The target was a GrpB family protein from Kineococcus.

Target sequence: MTLGLGDGEVELVPHSAAWATAGRIEGDRLRVALRRWTRRVEHVGSTSVPGLPAKPVIDLCVGVAELRAADEMVEVMASLGYDYPGDVGIPDDRVFGREPGWRTHLVHVVVEGGPAWRAYLGFRDALRSDAVLRDEYAALKHRLALDHVGDRFAYTQRKSEFVARALSGGASPDSAP

Starting binder sequence: MKKLTKEERDRIEKIIERVYYEYPEKNDLEQIFKATLKEARSFNPDISPNAVEFLQYFMFFHF

A model of the two together, with the target as the first chain:
Amino acid sequence: MTLGLGDGEVELVPHSAAWATAGRIEGDRLRVALRRWTRRVEHVGSTSVPGLPAKPVIDLCVGVAELRAADEMVEVMASLGYDYPGDVGIPDDRVFGREPGWRTHLVHVVVEGGPAWRAYLGFRDALRSDAVLRDEYAALKHRLALDHVGDRFAYTQRKSEFVARALSGGASPDSAP
Amino acid sequence: MKKLTKEERDRIEKIIERVYYEYPEKNDLEQIFKATLKEARSFNPDISPNAVEFLQYFMFFHF
């Protein structure tokens, strides 16, 4: 199993059963290290959905009482190999990344029960429980990768549209957080 | 930790998009990053390389 995505190509790989183990291991590390701020660390994103092709990057969602907790975590997270750019203007989401230049993990610090928390867990749970939705998403990702070779920006935007539609319960792909 | 304003984020994201489409080798993300940071610092010299790198990564790789 290989984590990380380093060059500029959009790379979907077949789902690896090892991703669940990687997400659990890092989730456990974070729960221990961040216990002052959270009891809830969740494996999210496409690598948390069995059978779903994905980029080999593990997304973890950390639920906190207030977003400023991310500023308090900086030194602890750095000791775990994560860097933090500060609040870069992404709504409701403070992001730490591991392995600069070759990202293996992203940690999303969000308000537990807030809009980003519900979006991350809601989309994951929808894909885990609905094989038809999951297959539609996989097909969309493969189609977009073929249609947008070399246009990474358009590919990412179309996926976001699908996520938003899935969270709203729509019948076709839509945008997302 | 320094915070980007929404206006600064929007400007940086527009620069990333423009530079991506102007570069002959669209997959040379290091060169896109360098060009973006240089231009972003023309309106705010204190913009951190880390913030630009994260915004670029988010635009190209997230979801």

All structures and binding outcomes described here came from prediction, and none was measured.

## Trial 1: Positions 9 and 57

Substituting Arg9 to Phe and Tyr57 to Asp likely disfavored complex formation, so the starting design remained the running best. Arg9 had hydrogen-bonded to the backbone of target Gly89, while Tyr57 lay against target Arg103 and Leu106. Phenylalanine cannot donate that bond and aspartate offers little packing surface, but the variant could not be placed reliably enough to tell which mattered.

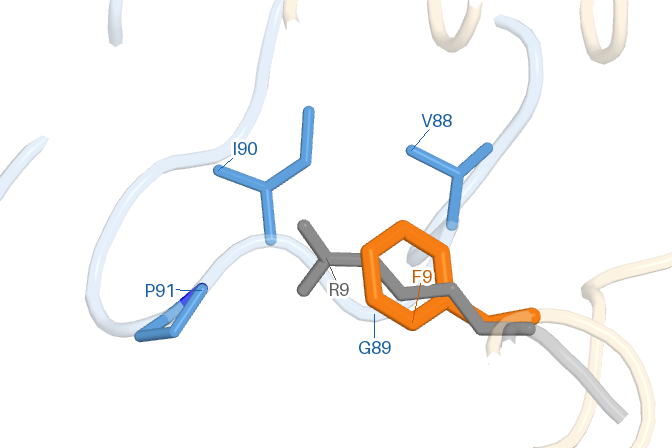
Arg9 to Phe near Gly89 and Ile90, with the old side chain gray, the new one orange and target residues blue. In every panel, a dashed line is a polar contact in that particular model; some don't hold up in repeat predictions, and the text doesn't count them.

## Trial 2: Positions 2 and 55

In simulations, the variant carrying Lys2 to Tyr and Leu55 to Asp was predicted to bind less favorably than the running best. Its placement was uncertain. Lys2 had only grazed the target, whereas Leu55, in the third helix, rested on target Val88, a nonpolar neighbor that probably suited a carboxylate poorly.

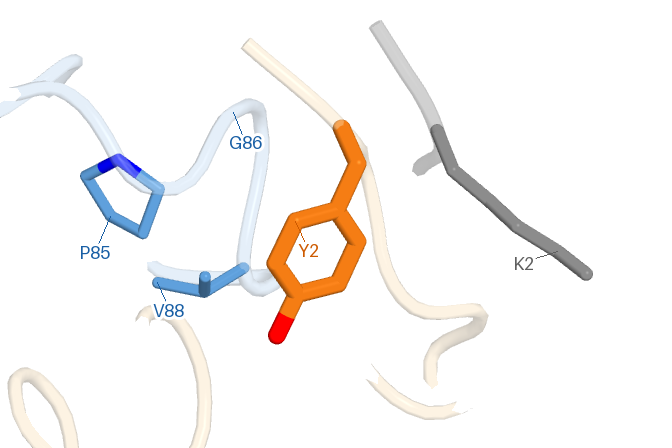
Lys2 to Tyr, overlaid on the earlier pose, near target Pro85, Gly86 and Val88.

## Trial 3: Positions 26 and 54

The predicted effect of Lys26 to Pro with Phe54 to Ile was a gain, and both were kept. Loop residue Pro26 met target His148. The smaller Ile54 retained target Pro85 and Val95 but released Phe96, Gly97 and Arg103, and binder Asn50 gained a hydrogen bond to that arginine. Either a stiffer loop or a better-seated helix could have been responsible.

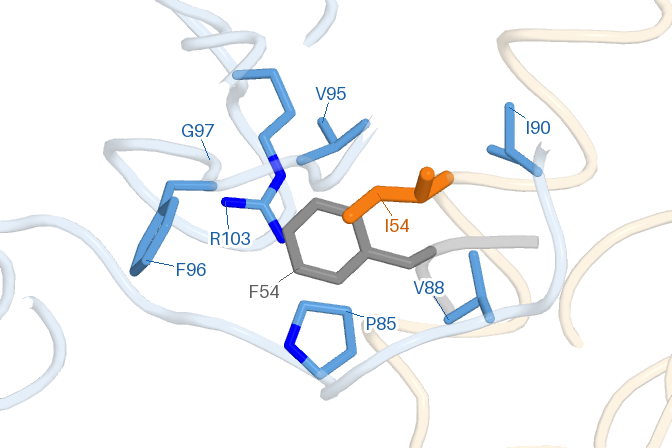
Phe54 to Ile among target Pro85, Val95, Phe96 and Arg103.

## Trial 4: Position 50

For Asn50 to Phe, computed affinity improved over the running best, and the substitution was carried forward. Asparagine had hydrogen-bonded to target Asp83 and Arg103. The ring instead spread across those residues and Tyr84, Pro85, Phe96 and Gly97, partly covering the surface Phe54 had vacated. This broader contact may have helped, though it did not establish that a ring was required.

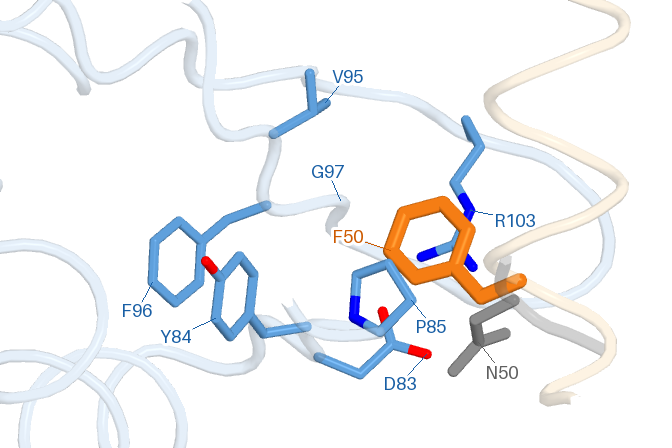
Asn50 to Phe against target Asp83, Tyr84, Pro85, Phe96 and Arg103.

## Trial 5: Positions 48 and 61

Ser48 to Lys with Phe61 to Leu gave a far worse predicted binder. Ser48 had sat at the fringe of target Pro85, and Phe61 against target Lys55. No dependable model of the complex emerged, leaving the size of the loss unexplained.

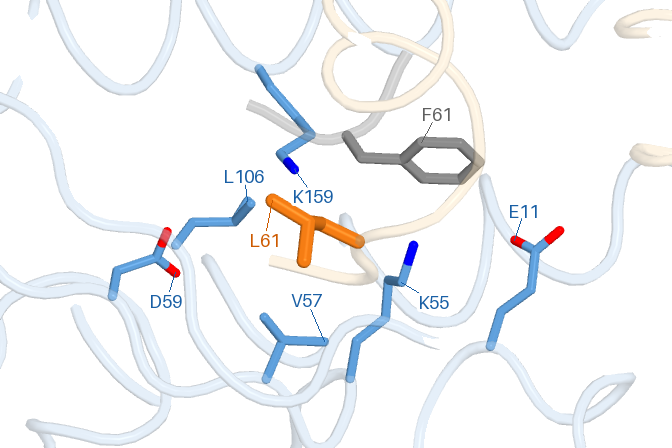
Phe61 to Leu, overlaid on the earlier pose, near target Lys55 and Lys159.

## Trial 6: Position 4

The Leu4 to Pro variant was predicted to bind far less tightly than the running best, with no trustworthy pose. Leu4 had contacted target Val88 and formed a main-chain hydrogen bond with target Asp87. Proline lacks an amide hydrogen and restricts the backbone, so it probably disrupted this pairing.

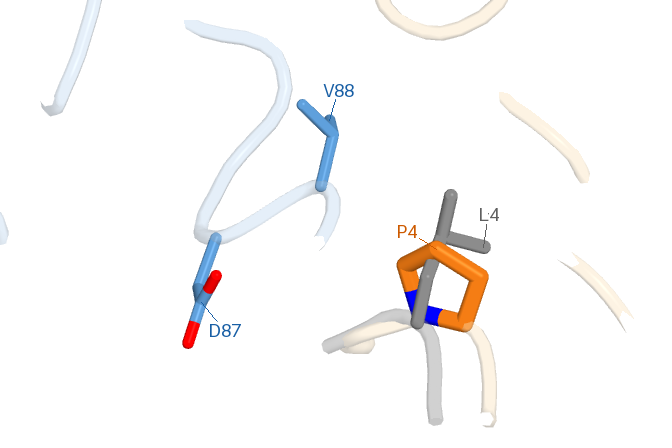
Leu4 to Pro beside target Asp87 and Val88.

## Trial 7: Positions 50 and 63

Phe50 to Ala with Phe63 to Met likely left complex formation about unchanged, and neither was kept. Ala50 touched only target Pro85, while the terminal Met63 preserved packing with target Tyr120, Phe123 and Val163. The ring at position 50 thus seemed dispensable, although Met63 or new binder contacts with target Val10 might have compensated.

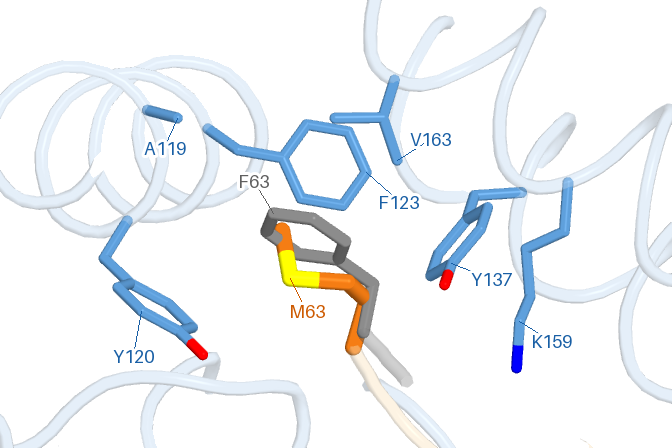
Phe63 to Met among target Tyr120, Phe123 and Val163.

## Trial 8: Positions 24 and 55

With Pro24 to Ala and Leu55 to Asn, the modelled complex formed less favorably than the running best. Ala24 lost a marginal contact with target His148, and Asn55 scarcely reached target Val88 and Ile90, where leucine had packed. Together with trial 2, this suggested that position 55 preferred a nonpolar side chain.

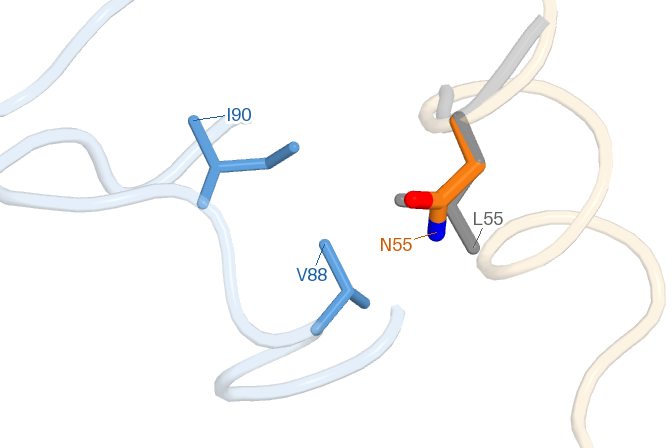
Leu55 to Asn beside target Val88 and Ile90.

## Trial 9: Positions 26 and 58

The binding prediction for Pro26 to Asp with Phe58 to Asn was a loss. Asp26 gave up proline's contact with target His148. Phe58, in the third helix, had spanned target Ile90, Asp93 and Val95, but the small, polar asparagine reached only Ile90, probably leaving this largely hydrophobic patch underfilled.

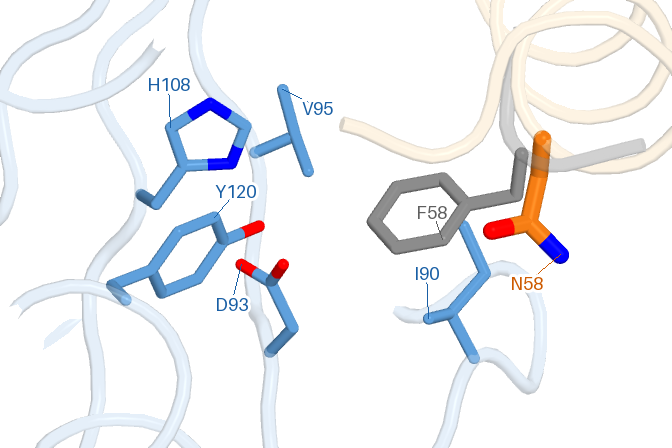
Phe58 to Asn near target Ile90, Asp93 and Val95.

## Trial 10: Positions 54 and 55

For Ile54 to Asp with Leu55 to Met, predicted affinity declined sharply, and the binder's position became uncertain. The original pair had covered target Val95, Val88 and Ile90. Because methionine remains nonpolar, the cost of burying aspartate against Val95 was the likelier cause, though it was not tested alone.

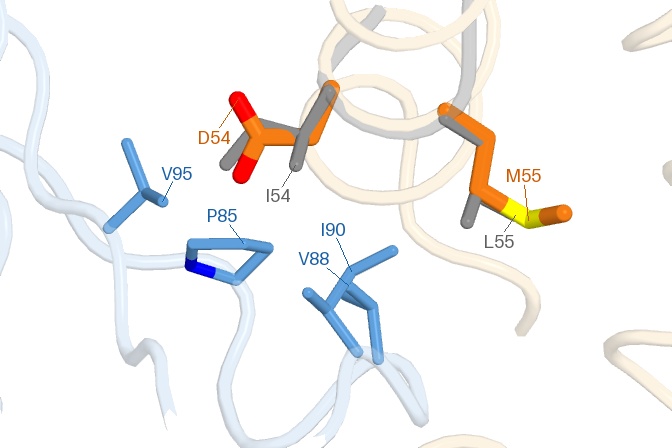
Ile54 to Asp and Leu55 to Met, overlaid on the earlier pose, near target Val88, Ile90 and Val95.

## Trial 11: Positions 9 and 58

Arg9 to His with Phe58 to Leu produced a worse predicted binder. In the first helix, His9 still touched target Gly89 but lost the hydrogen bond and the contact with Ile90. Leu58, like asparagine, reached only target Ile90, hinting that hydrophobicity without sufficient reach was not enough.

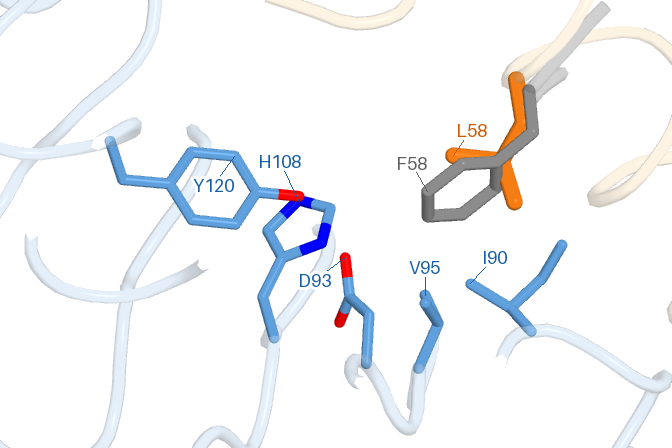
Phe58 to Leu near target Ile90, Asp93 and Val95.

## Trial 12: Positions 59 and 62

The complex with Met59 to Arg and His62 to Phe was computed to be less tight than the running best. Arg59 stayed against target Phe153 but lost the backbone hydrogen bond to Thr156. Phe62 lost both histidine's packing and its hydrogen bond with target Tyr120, suggesting a role for a polar ring there.

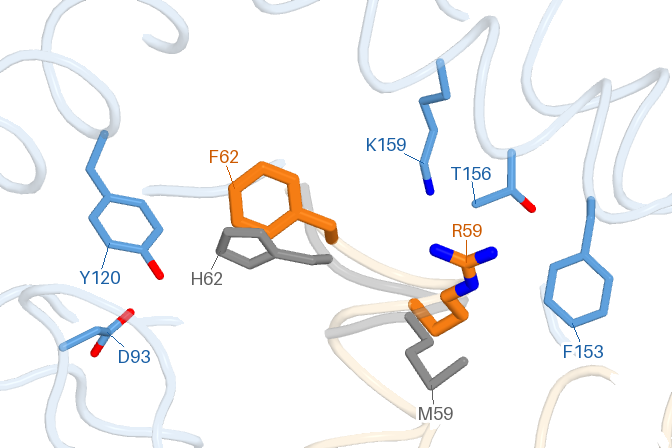
Met59 to Arg and His62 to Phe near target Tyr120, Phe153 and Thr156.

## Trial 13: Positions 9 and 63

Arg9 to Lys with Phe63 to Ile likely had little effect on complex formation, and the running best stood. Lys9 touched target Gly89 without hydrogen bonding, so that bond appeared nonessential. Ile63, like methionine, maintained contact with target Tyr120, Phe123 and Val163, which apparently accepted various hydrophobic shapes.

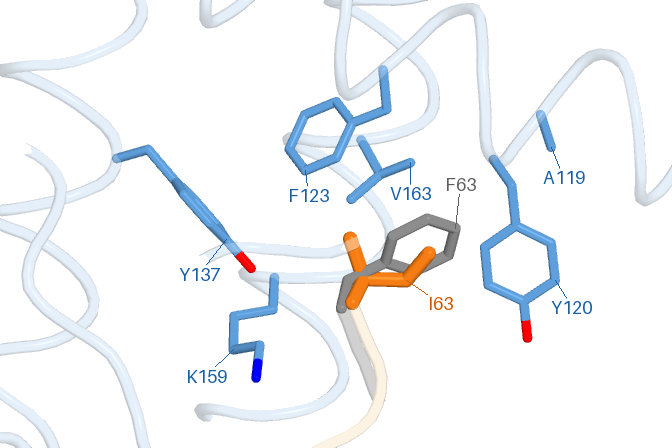
Phe63 to Ile among target Tyr120, Phe123 and Val163.

## Trial 14: Positions 2 and 59

In simulations, the variant with Lys2 to Leu and Met59 to Leu was predicted to bind more favorably and became the running best. Where lysine had made only glancing contact, Leu2 formed main-chain hydrogen bonds with target Pro85 and Asp87. Leu59 kept the backbone bond to target Thr156 but left Phe153. The extended backbone pairing was a plausible, though unisolated, source of the gain.

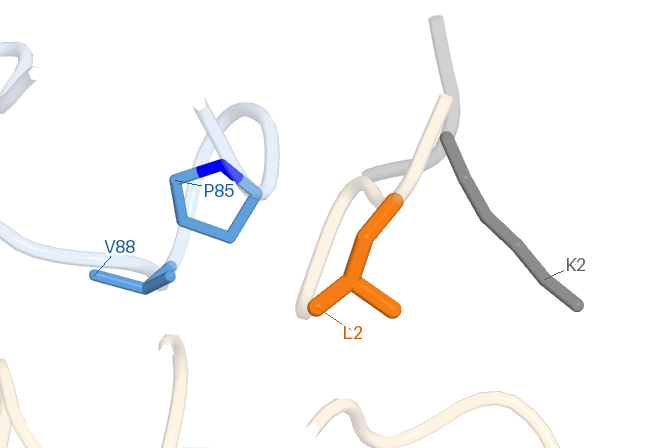
Lys2 to Leu beside target Pro85 and Val88.

## Trial 15: Positions 17 and 50

The prediction for Glu17 to Lys with Phe50 to Ser was essentially no change, and neither was adopted. Residue 17 lay against target Phe153 with either charge. Ser50 traded broad packing for hydrogen bonds to target Asp83 and Arg103. Asparagine had made those bonds too, so contacts alone did not explain why serine kept pace with phenylalanine.

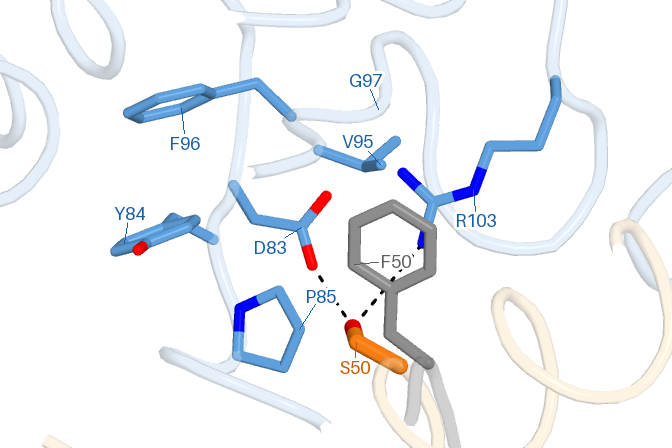
Phe50 to Ser near target Asp83, Pro85 and Arg103.

## Trial 16: Positions 26 and 58

With Pro26 to Tyr and Phe58 to Asn, computed affinity fell below the running best. Tyr26 made no lasting target contact, and Asn58 again lost target Asp93 and Val95. This echoed trial 9, but both trials also removed Pro26, so the causes remained entangled.

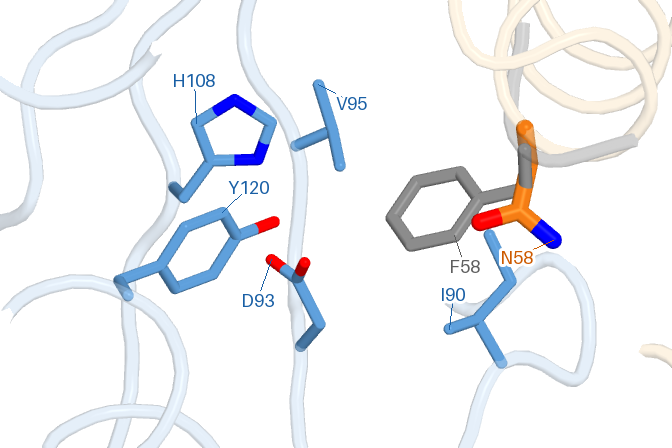
Phe58 to Asn near target Ile90, Asp93 and Val95.

## Trial 17: Position 57

Tyr57 to Asn yielded a worse predicted binder. Tyrosine had hydrogen-bonded to target Asp59 while lying against target Leu106 and His108. Asparagine exchanged all of this for a hydrogen bond to target Lys55. Consistent with trial 1, a short polar group seemed unable to replace the ring.

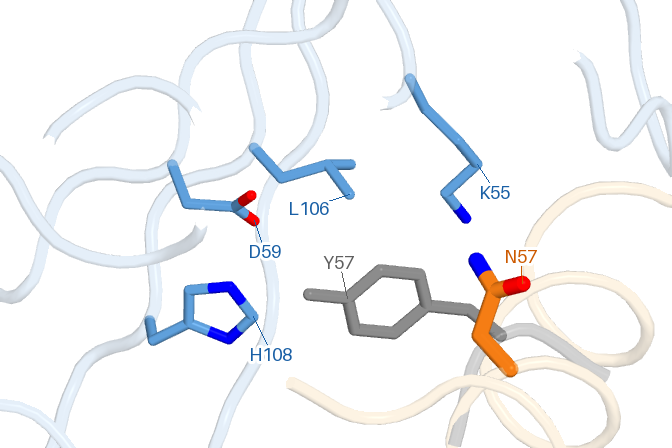
Tyr57 to Asn among target Lys55, Asp59, Leu106 and His108.

## Trial 18: Positions 30 and 61

The variant with Glu30 to Lys and Phe61 to Asp was predicted to bind more tightly and became the running best. Phe61 had merely leaned on target Lys55, whereas Asp61 formed salt bridges with both Lys55 and Arg152. Lys30, in the second helix, approached target Asp7, which binder Phe33 now contacted. Better charge matching at either site could have explained the gain.

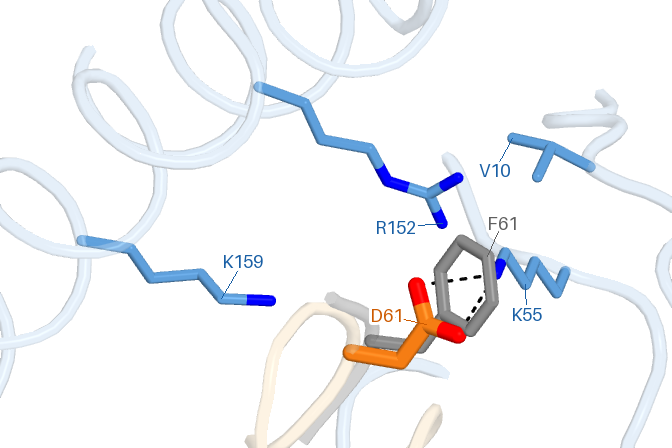
Phe61 to Asp near target Lys55, Arg152 and Lys159.

## Trial 19: Positions 58 and 63

Phe58 to Tyr with Phe63 to Tyr likely disfavored complex formation. Tyr58 lost target Val95, while Tyr63 retained phenylalanine's contacts, including target Phe123 and Val163. The added hydroxyls made no new hydrogen bonds to the target, so one or both may have been costly to bury.

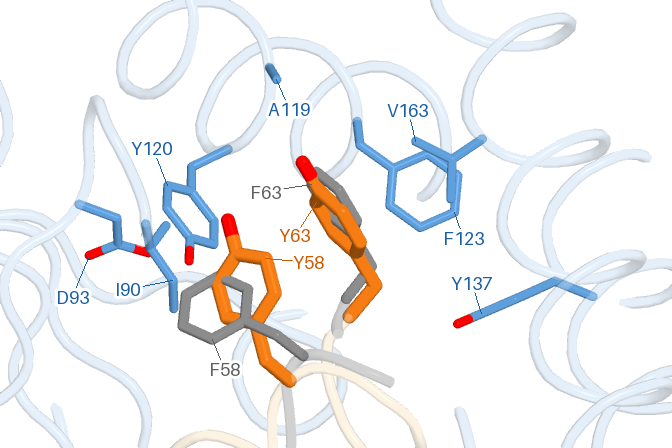
Phe58 to Tyr and Phe63 to Tyr near target Ile90, Asp93, Tyr120 and Phe123.

## The resulting design

The best design overall came from trial 18 and carried Leu2, Pro26, Lys30, Phe50, Ile54, Leu59 and Asp61. It had a confidently modelled interface and was predicted to bind far better than the start.

Final binder sequence: MLKLTKEERDRIEKIIERVYYEYPEPNDLKQIFKATLKEARSFNPDISPFAVEILQYFLFDHF

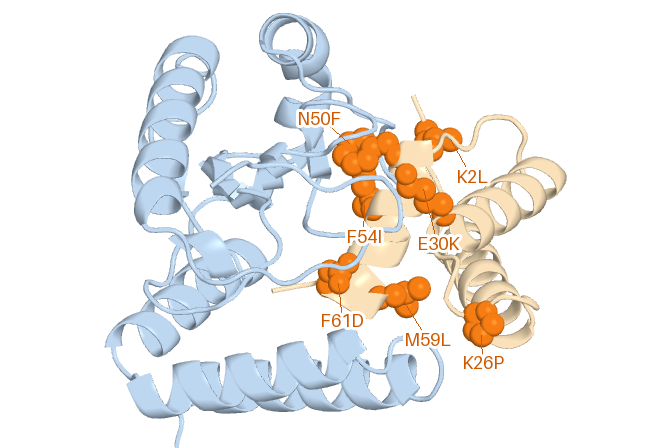
The final complex, with the target pale blue, the binder pale orange and substituted side chains as orange spheres.

The predictions favored a binder whose residues 2 and 4 paired through their backbones with the target loop from Pro85 to Asp87, with no proline at position 4. In the third helix, they favored nonpolar residues at 54 and 55 against target Val95 and Val88, phenylalanine at 58 across target Ile90 and Val95, and tyrosine at 57 against target Leu106 and His108. Small polar replacements at these positions consistently accompanied predicted losses.

Near the binder's C-terminus, the models preferred aspartate at 61 facing target Lys55 and Arg152, histidine at 62 beside target Tyr120, and phenylalanine, methionine or isoleucine at 63 against target Phe123 and Val163. They also favored proline at 26 and arginine or lysine at 9, and disfavored adding hydroxyls at 58 and 63 together. Position 50 was permissive despite its broad contacts. Most of these preferences rested on paired substitutions, with only positions 4, 50 and 57 tested alone.